Fitting a nanobody to a leucine-rich site on a cupin domain

A leucine stands on a short helix of the target, with an aspartate beside it and two glutamates a turn away, so a binder meets oily surface and negative charge side by side. The target is a sugar 3,4-ketoisomerase QdtA cupin domain-containing protein from Hymenobacter, and the binder is a nanobody. Every structure and change in binding described here is computed, not measured.

Target sequence: MSMFINHESVQGKFEVIDSFAIPRRKEFYLIGLITEGLIQEGWHAHIPLNGSLTLAVKIERVEYVLKAQQEYPVLVIAAQDEELDLLLSLSVGSEQVIISTEGAE

Starting nanobody: QVQLVETGGGLVQPGGSLKLSCAASGSISSFHVLGWYRQAPGKQRELVATMVPGFGTESEDSVKGRFTISRDNAKNTVYLQMNSLKPEDTAVYYCNAESYRYGRSEYWGQGTQVTVSS

This is the structural model for those sequences.
Amino acid sequence: MSMFINHESVQGKFEVIDSFAIPRRKEFYLIGLITEGLIQEGWHAHIPLNGSLTLAVKIERVEYVLKAQQEYPVLVIAAQDEELDLLLSLSVGSEQVIISTEGAE
Amino acid sequence: QVQLVETGGGLVQPGGSLKLSCAASGSISSFHVLGWYRQAPGKQRELVATMVPGFGTESEDSVKGRFTISRDNAKNTVYLQMNSLKPEDTAVYYCNAESYRYGRSEYWGQGTQVTVSS
Repeated sequence: MSMFINHESVQGKFEVIDSFAIPRRKEFYLIGLITEGLIQEGWHAHIPLNGSLTLAVKIERVEYVLKAQQEYPVLVIAAQDEELDLLLSLSVGSEQVIISTEGAE
Repeated sequence: QVQLVETGGGLVQPGGSLKLSCAASGSISSFHVLGWYRQAPGKQRELVATMVPGFGTESEDSVKGRFTISRDNAKNTVYLQMNSLKPEDTAVYYCNAESYRYGRSEYWGQGTQVTVSS
């Protein structure tokens, strides 16, 4: 969680199309498109929470899924309990997410 | 719906401490974001400290290391421990809580005055 993002650490932008969880795996998934730059395992996605805060979540791995004959990157995030409840409650979709090498301060 | 009531404000000398409390009429474990804001005369309300359960806490730079947000779920209470108080901390302090479970819901207390003066 952070009040700001360090611009020097920004590596890319990811437009979220949909999000979902597999609770028994303790995983949250962001499916979308890379609109600028790069994404990488071990980097962080910054999900807007409200006007003052973003949630910095670690990208545990990147997967790819085939949907309507097109391949989409999927950011996989470890989350459970309160973390997972919040991420699901936000209903992340049609949003731009900043990708950076740095997490929450 | 949910009511938030702040207590613990008052007059304190520079360098002193206060602990603010925010009692909720409902369960605070159901909120995704808990926070303290302040508004000094002639200024806009600003975030001071926040807690996002599962993701941690954060404080505005001018209070970092001096102010600490915490909670007690059993008492349905959010706290702000304020140490090393300065005249610049003089403001009305407001408790805030947000939930996203069924769309965004936001609740504010009515505020408690903190005055730091010799």

Numbering runs sequentially along each chain, without an antibody scheme. That leucine is target Leu86, and the nanobody approaches with all three binding loops, or CDRs. In CDR1, binder His32 rests on it and hydrogen-bonds to target Asp85. In CDR2, binder Phe55 lies between the helix and a strand bearing target Leu55 and Val57. In CDR3, binder Tyr100 meets target Leu49, Ser89 and Leu90. Each candidate is made from, and compared with, the best design so far, called the parent.

The first candidate has tyrosine in place of Glu58 in CDR2, with phenylalanine in place of Tyr100 and histidine in place of Arg104 in CDR3. The takeaway is that predicted binding improves. Binder Glu58 sits near the like charge of target Glu105; tyrosine removes that pairing, keeps target Met3 and adds target Leu53. Binder Phe100 gives up a hydrogen bond to the target's Leu49 backbone but reaches its Leu86. Neither residue at 104 makes steady contact. Less repulsion and more nonpolar contact plausibly help, though their shares cannot be separated. All three replacements pass into the new parent.

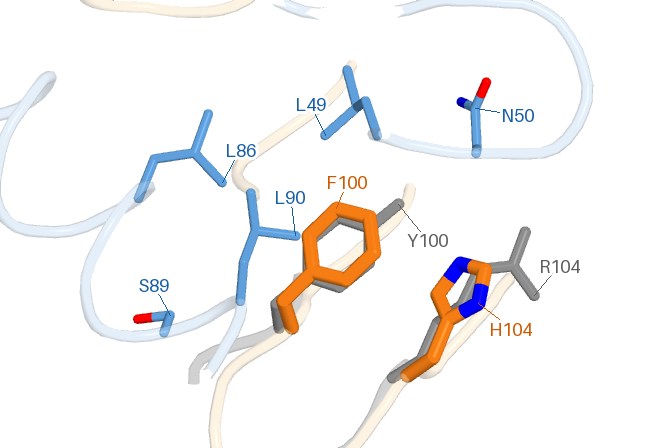
Phenylalanine for Tyr100 and histidine for Arg104, with old side chains gray, new ones orange, and target Leu49, Asn50, Leu86, Ser89 and Leu90 blue. In every panel, a dashed line is a polar contact in that particular model; the text counts only contacts that most of the models share.

Next come serine in place of Phe55, phenylalanine in place of Gly56 and serine in place of Glu98. For this candidate, predicted affinity falls sharply. No reliable bound arrangement emerges, so only the old contacts offer clues: serine is probably too small to cover target Leu55, Leu86 and Leu87 as the ring does, and may fall short of target Asn50, the hydrogen-bond partner of binder Glu98.

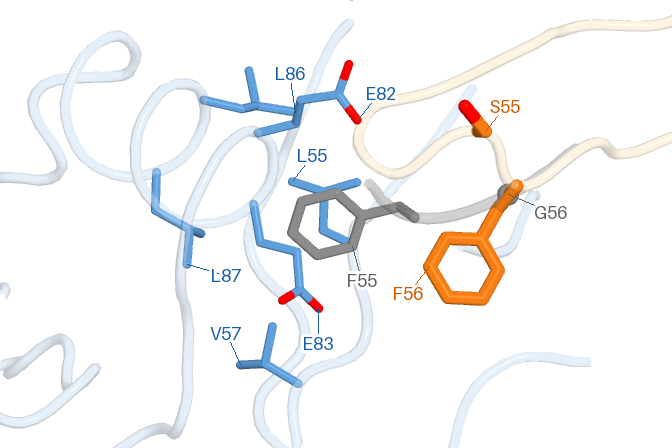
Phenylalanine for Gly56 and serine for Phe55, laid onto the parent's pose beside target Leu55, Glu83, Leu86 and Leu87.

Leucine in place of Val52, in CDR2, registers a decline in modelled affinity. Valine touches target Met1, and leucine extends to the target's Met3, Leu49 and Leu86 as well. However, binder Val33, Thr50 and Tyr58 lose their respective contacts with target Leu49, Met1 and Leu53. The larger side chain seems to gain ground at its neighbours' expense.

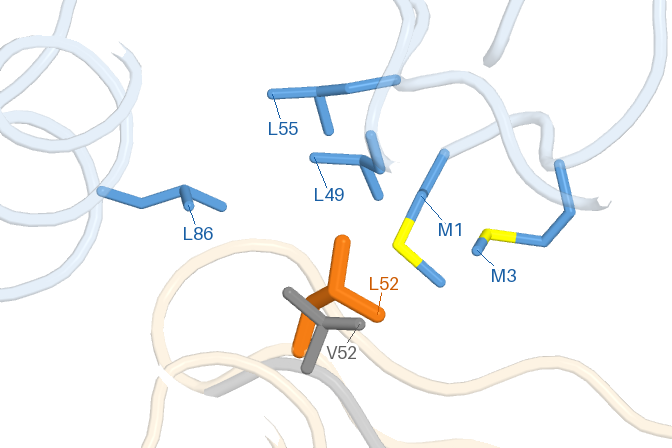
Leucine for Val52, with target Met1, Met3, Leu49, Leu55 and Leu86.

With phenylalanine in place of Gly54, the upshot is that computed binding deteriorates greatly. This CDR2 glycine only grazes target Glu82 and Glu83. The ring settles against Glu82, which loses its salt bridge to binder Arg71. A bulky nonpolar group may suit this acidic spot poorly, or the loop may need glycine's backbone freedom.

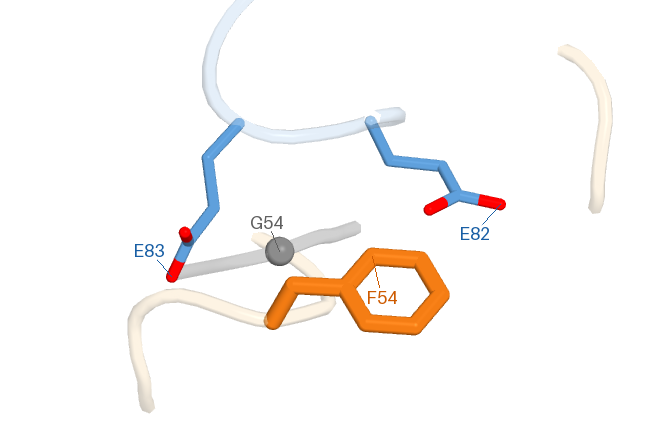
Phenylalanine for Gly54, beside target Glu82 and Glu83.

For the candidate with isoleucine in place of Phe55, predicted affinity falls. Isoleucine still meets target Leu55 and Glu83 but lets go of Leu86 and Leu87 on the target helix. Both side chains are hydrophobic, which suggests that spanning strand and helix also takes the ring's reach and shape.

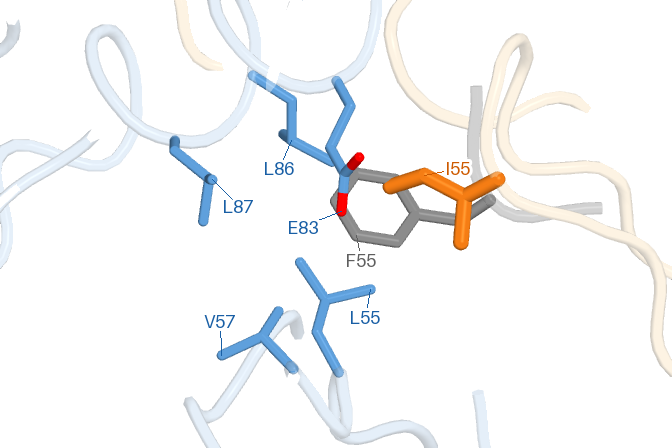
Isoleucine for Phe55, among target Leu55, Val57, Glu83, Leu86 and Leu87.

Alanine in place of Val52, asparagine in place of Pro53 and tyrosine in place of Phe55 together mark a steep decline in expected affinity. The nanobody cannot be placed with confidence. In the parent, these residues meet the target's Met1, Glu82 and leucine patch respectively. Changing them together may unsettle CDR2, but none can be singled out.

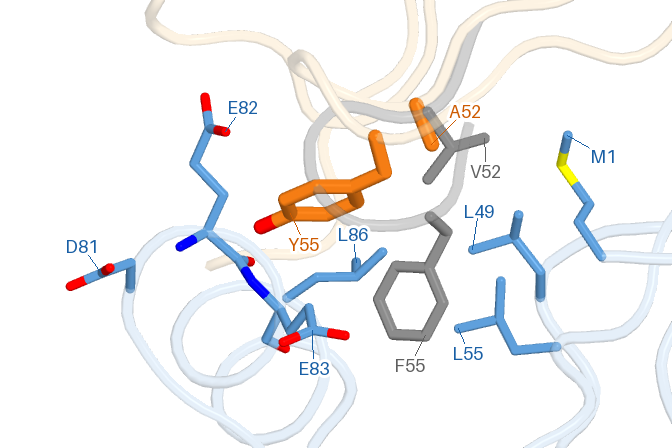
Tyrosine for Phe55 and alanine for Val52, overlaid on the parent's pose with target Met1, Leu55, Glu83 and Leu86.

The takeaway for threonine in place of Arg101 is that predicted binding holds about steady. The CDR3 arginine forms a salt bridge with target Asp85, whereas threonine merely brushes target Ser89. Charge pairs often yield little net benefit because both partners also interact well with water, and that may apply here. The parent keeps arginine.

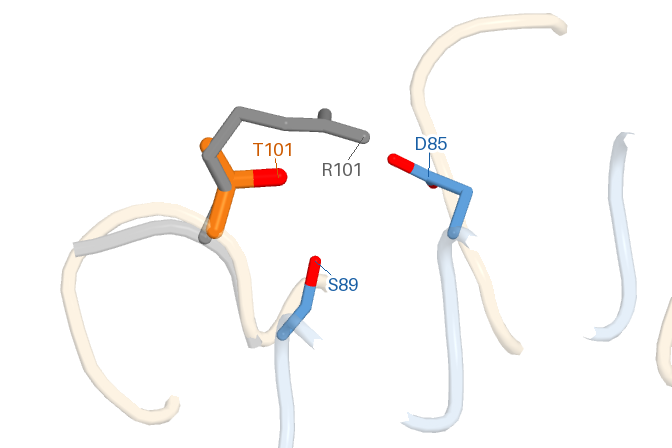
Threonine for Arg101, near target Asp85 and Ser89.

With asparagine in place of Val33, proline in place of Gly54 and methionine in place of Tyr58, computed affinity drops far below the parent's. There is no dependable complex to inspect. A polar group facing target Leu49, a stiffened CDR2 backbone and the loss of a ring against target Met3 and Leu53 are all possible costs.

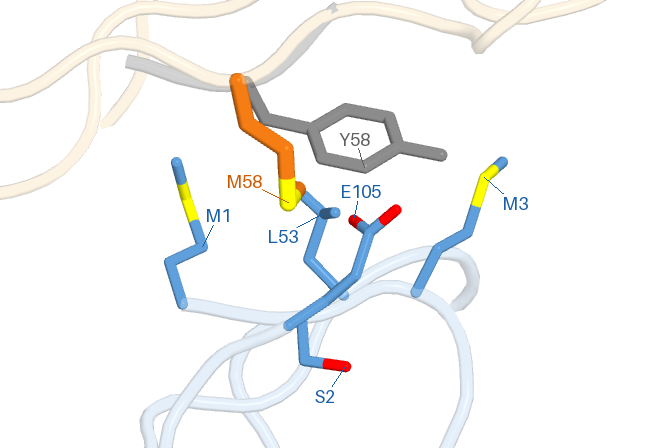
Methionine for Tyr58, laid onto the parent's pose near target Met1, Met3, Leu53 and Glu105.

Serine in place of Pro53, in CDR2, registers an improvement in predicted affinity. Proline leans on target Glu82, while serine only skims it and target Leu86. The gains lie elsewhere: in the binder's framework, Tyr37 hydrogen-bonds to target Ser52 and Leu47 rests against that same residue, while binder Val52 reaches target Leu49. Releasing proline's constraint may let the nanobody seat itself better, even though binder Arg71 loses its salt bridge to target Glu82. This candidate becomes the parent.

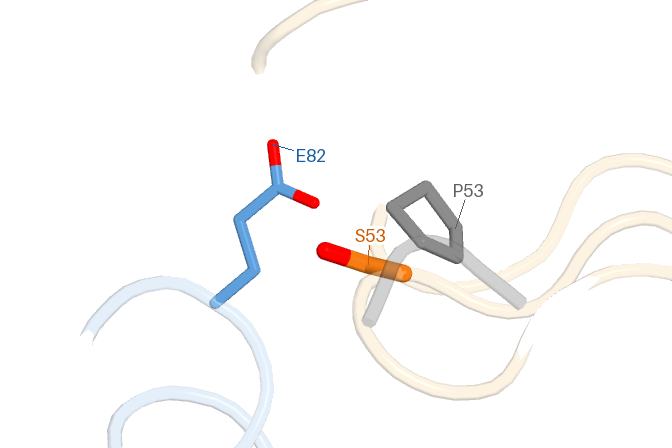
Serine for Pro53, beside target Glu82.

Now take leucine in place of Val52, aspartate in place of Glu98 and leucine in place of Phe100: modelled binding deteriorates markedly. Binder positions 52 and 98 keep their partners, but binder Leu100 misses target Ser89. Binder His32 picks up that serine while losing its hydrogen bond to target Asp85, and binder Val33 and Leu47 part from target Leu49 and Ser52. Conservative replacements can apparently add up to a poor fit.

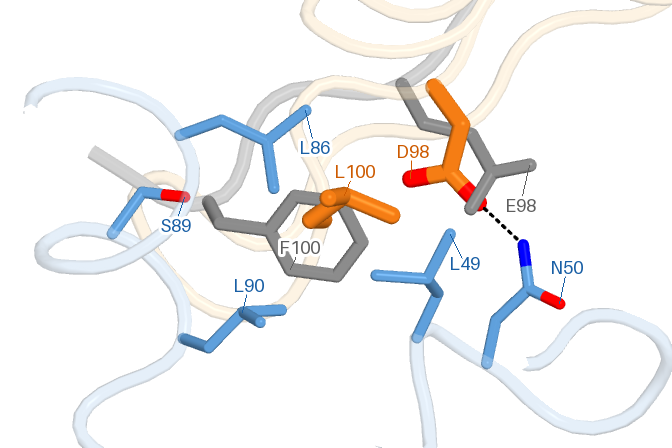
Leucine for Phe100 and aspartate for Glu98, with target Leu49, Asn50, Leu86, Ser89 and Leu90.

For histidine in place of Arg101, expected affinity stays roughly level. A hydrogen bond to target Asp85 takes over from the salt bridge. Together with the threonine result, this suggests that a positive charge is optional here. The parent is unchanged.

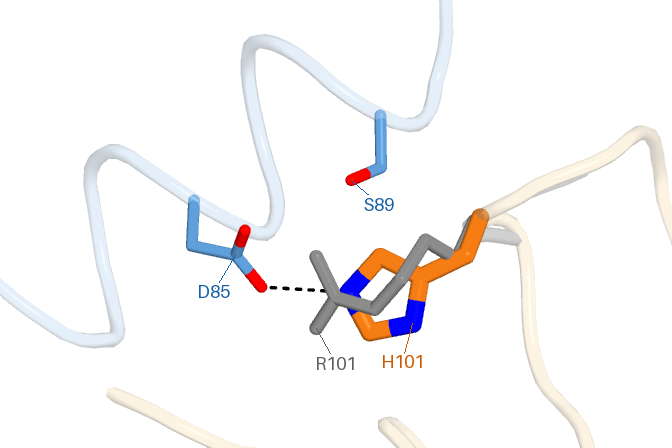
Histidine for Arg101, near target Asp85 and Ser89.

Isoleucine in place of Phe55, tyrosine in place of Glu98 and arginine in place of Phe100 bring a large decline in computed affinity. The nanobody shifts on the target. Its Arg100 gains hydrogen bonds to the target backbone and a salt bridge with target Glu95, but leaves target Leu49 and Leu86. Its Tyr98 meets target Leu49 and Asn50, while its Ile55 loses target Val57, Glu83 and Leu87. The framework also releases target Ser52. The new polar links seem unable to repay the lost packing.

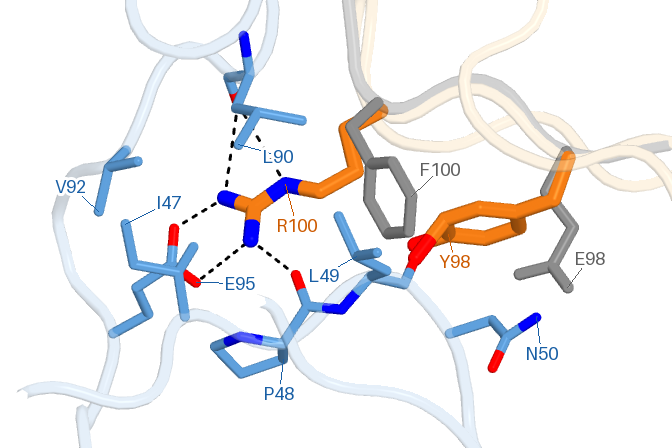
Arginine for Phe100 and tyrosine for Glu98, with the parent laid onto the new pose near target Pro48, Leu49, Asn50, Leu90 and Glu95.

The upshot for valine in place of Phe100 is that predicted binding weakens. Valine retains target Ser89 and Leu90 but no longer touches target Leu49 or Leu86. As a lone replacement, it is good evidence that this position favors a side chain large enough to bridge the target's strand and helix.

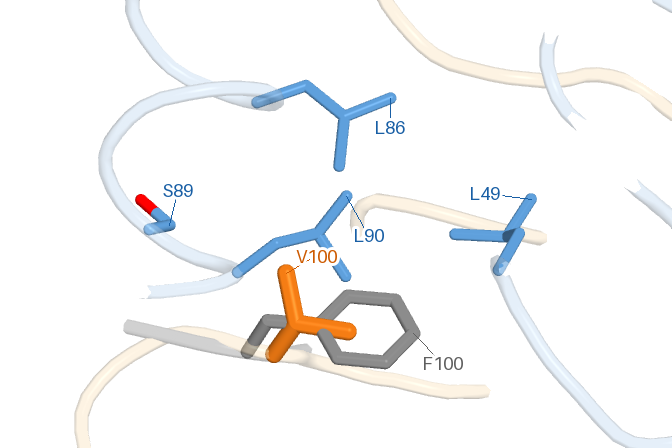
Valine for Phe100, among target Leu49, Leu86, Ser89 and Leu90.

For the candidate with histidine in place of Ser53, asparagine in place of Phe55 and lysine in place of His104, modelled affinity falls steeply. Binder His53 gains a hydrogen bond to target Glu82, and position 104 still only grazes target Asn50. Binder Asn55 trades the whole leucine patch for target Met1, and the framework contacts with target Ser52 disappear. Vacating the patch is a likely cost, though it is not tested alone here.

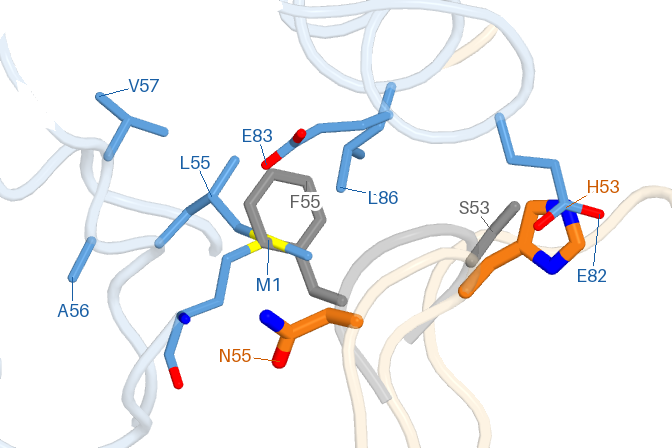
Asparagine for Phe55 and histidine for Ser53, with target Met1, Leu55, Val57, Glu82 and Leu86.

Glutamine in place of His32, tryptophan in place of Phe55 and tyrosine in place of Phe100 register a decline in predicted affinity. Most packing survives, and the replacements add hydrogen bonds to target Ser89 and the backbones of target Ala56 and Leu49, respectively. Tryptophan exchanges target Val57 for Met3, and binder Val33 loses target Leu49. These contacts do not clearly explain the decline.

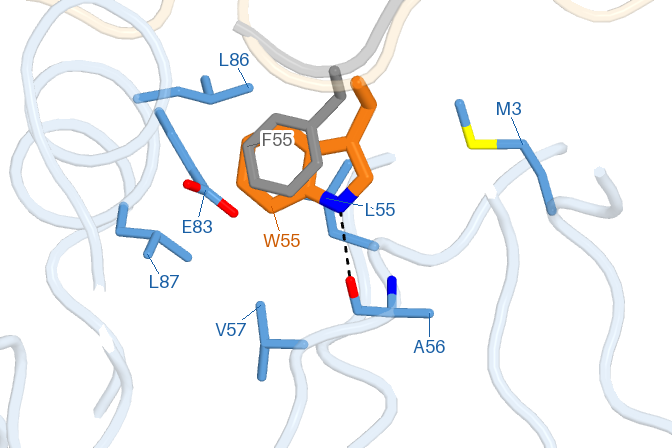
Tryptophan for Phe55, among target Met3, Leu55, Ala56, Val57, Leu86 and Leu87.

With alanine in place of Val52, tyrosine in place of Phe55 and leucine in place of Tyr58, the takeaway is weaker computed binding. These positions lose target Leu49, Leu87 and Leu53, respectively, and the framework leaves target Ser52. New contacts with the target's Ser2 and Met3 appear to be poor compensation.

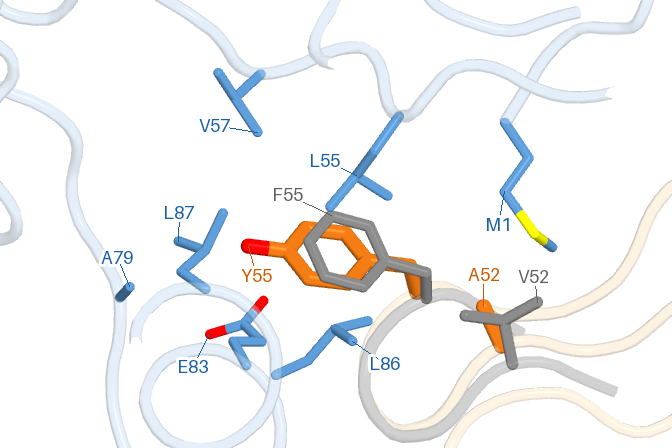
Tyrosine for Phe55 and alanine for Val52, with target Met1, Leu55, Val57, Leu86 and Leu87.

For arginine in place of both Gly56 and Tyr58, with isoleucine in place of Phe100, expected affinity falls a long way. No trustworthy placement is found. Two rings that cover target methionines and leucines are gone, and CDR2 gains charges near nonpolar surface; either change could contribute.

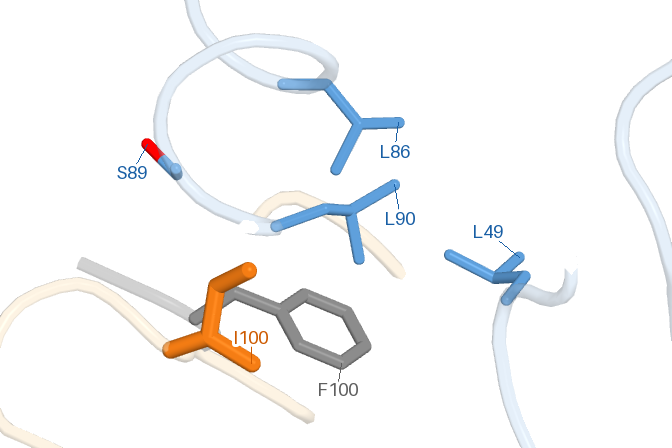
Isoleucine for Phe100, overlaid on the parent's pose with target Leu49, Leu86, Ser89 and Leu90.

Tyrosine in place of Gly56, in CDR2, marks a decline in modelled affinity. Glycine hardly reaches target Met1, whereas tyrosine lies against target Met3 and hydrogen-bonds to the backbone of target Thr54. Meanwhile binder Tyr37 loses target Ser52, and binder Leu47 loses both target Ser52 and Leu53. The added bulk may lever the framework away.

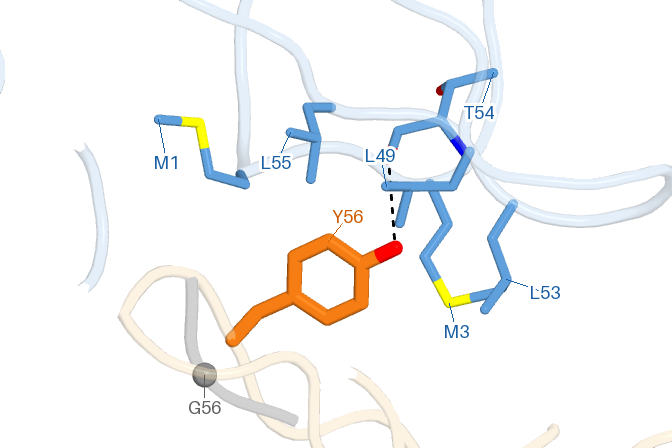
Tyrosine for Gly56, near target Met1, Met3, Leu53 and Thr54.

The best design overall is the candidate that introduces Ser53 and inherits Tyr58, Phe100 and His104. It is predicted to bind far better than the starting nanobody, and its interface is modelled with confidence.

Final nanobody: QVQLVETGGGLVQPGGSLKLSCAASGSISSFHVLGWYRQAPGKQRELVATMVSGFGTYSEDSVKGRFTISRDNAKNTVYLQMNSLKPEDTAVYYCNAESFRYGHSEYWGQGTQVTVSS

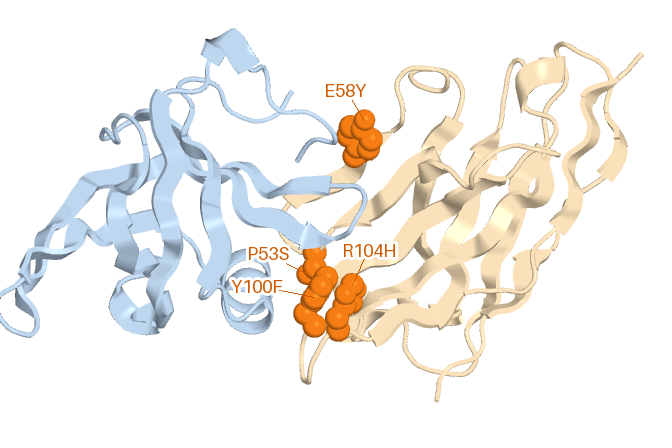
The whole final complex, with the target pale blue, the binder pale orange and the side chains that differ from the start as orange spheres.

The predictions favor a binder that covers this target's leucines with well-fitted aromatic rings. Binder Phe55 spans target Leu55, Val57, Leu86 and Leu87, and binder Phe100 joins target Leu49 to the helix; a smaller branched side chain at either position lowers predicted affinity. Binder Tyr58 covers target Met1, Met3 and Leu53 and avoids placing an acid near target Glu105, although its contribution is never isolated.

Around those rings, the predictions favor small CDR2 residues: valine over leucine at 52, serine over proline at 53, and glycine over an aromatic at 54 and 56. In the best design, the binder's Gly54 backbone hydrogen-bonds to target Glu82, and its His32, Tyr37 and Glu98 do so to target Asp85, Ser52 and Asn50. Binder position 101 tolerates threonine or histidine. The changes to avoid are shrinking the rings, crowding CDR2, and adding polar contacts at the price of nonpolar packing or the framework's hold on target Ser52.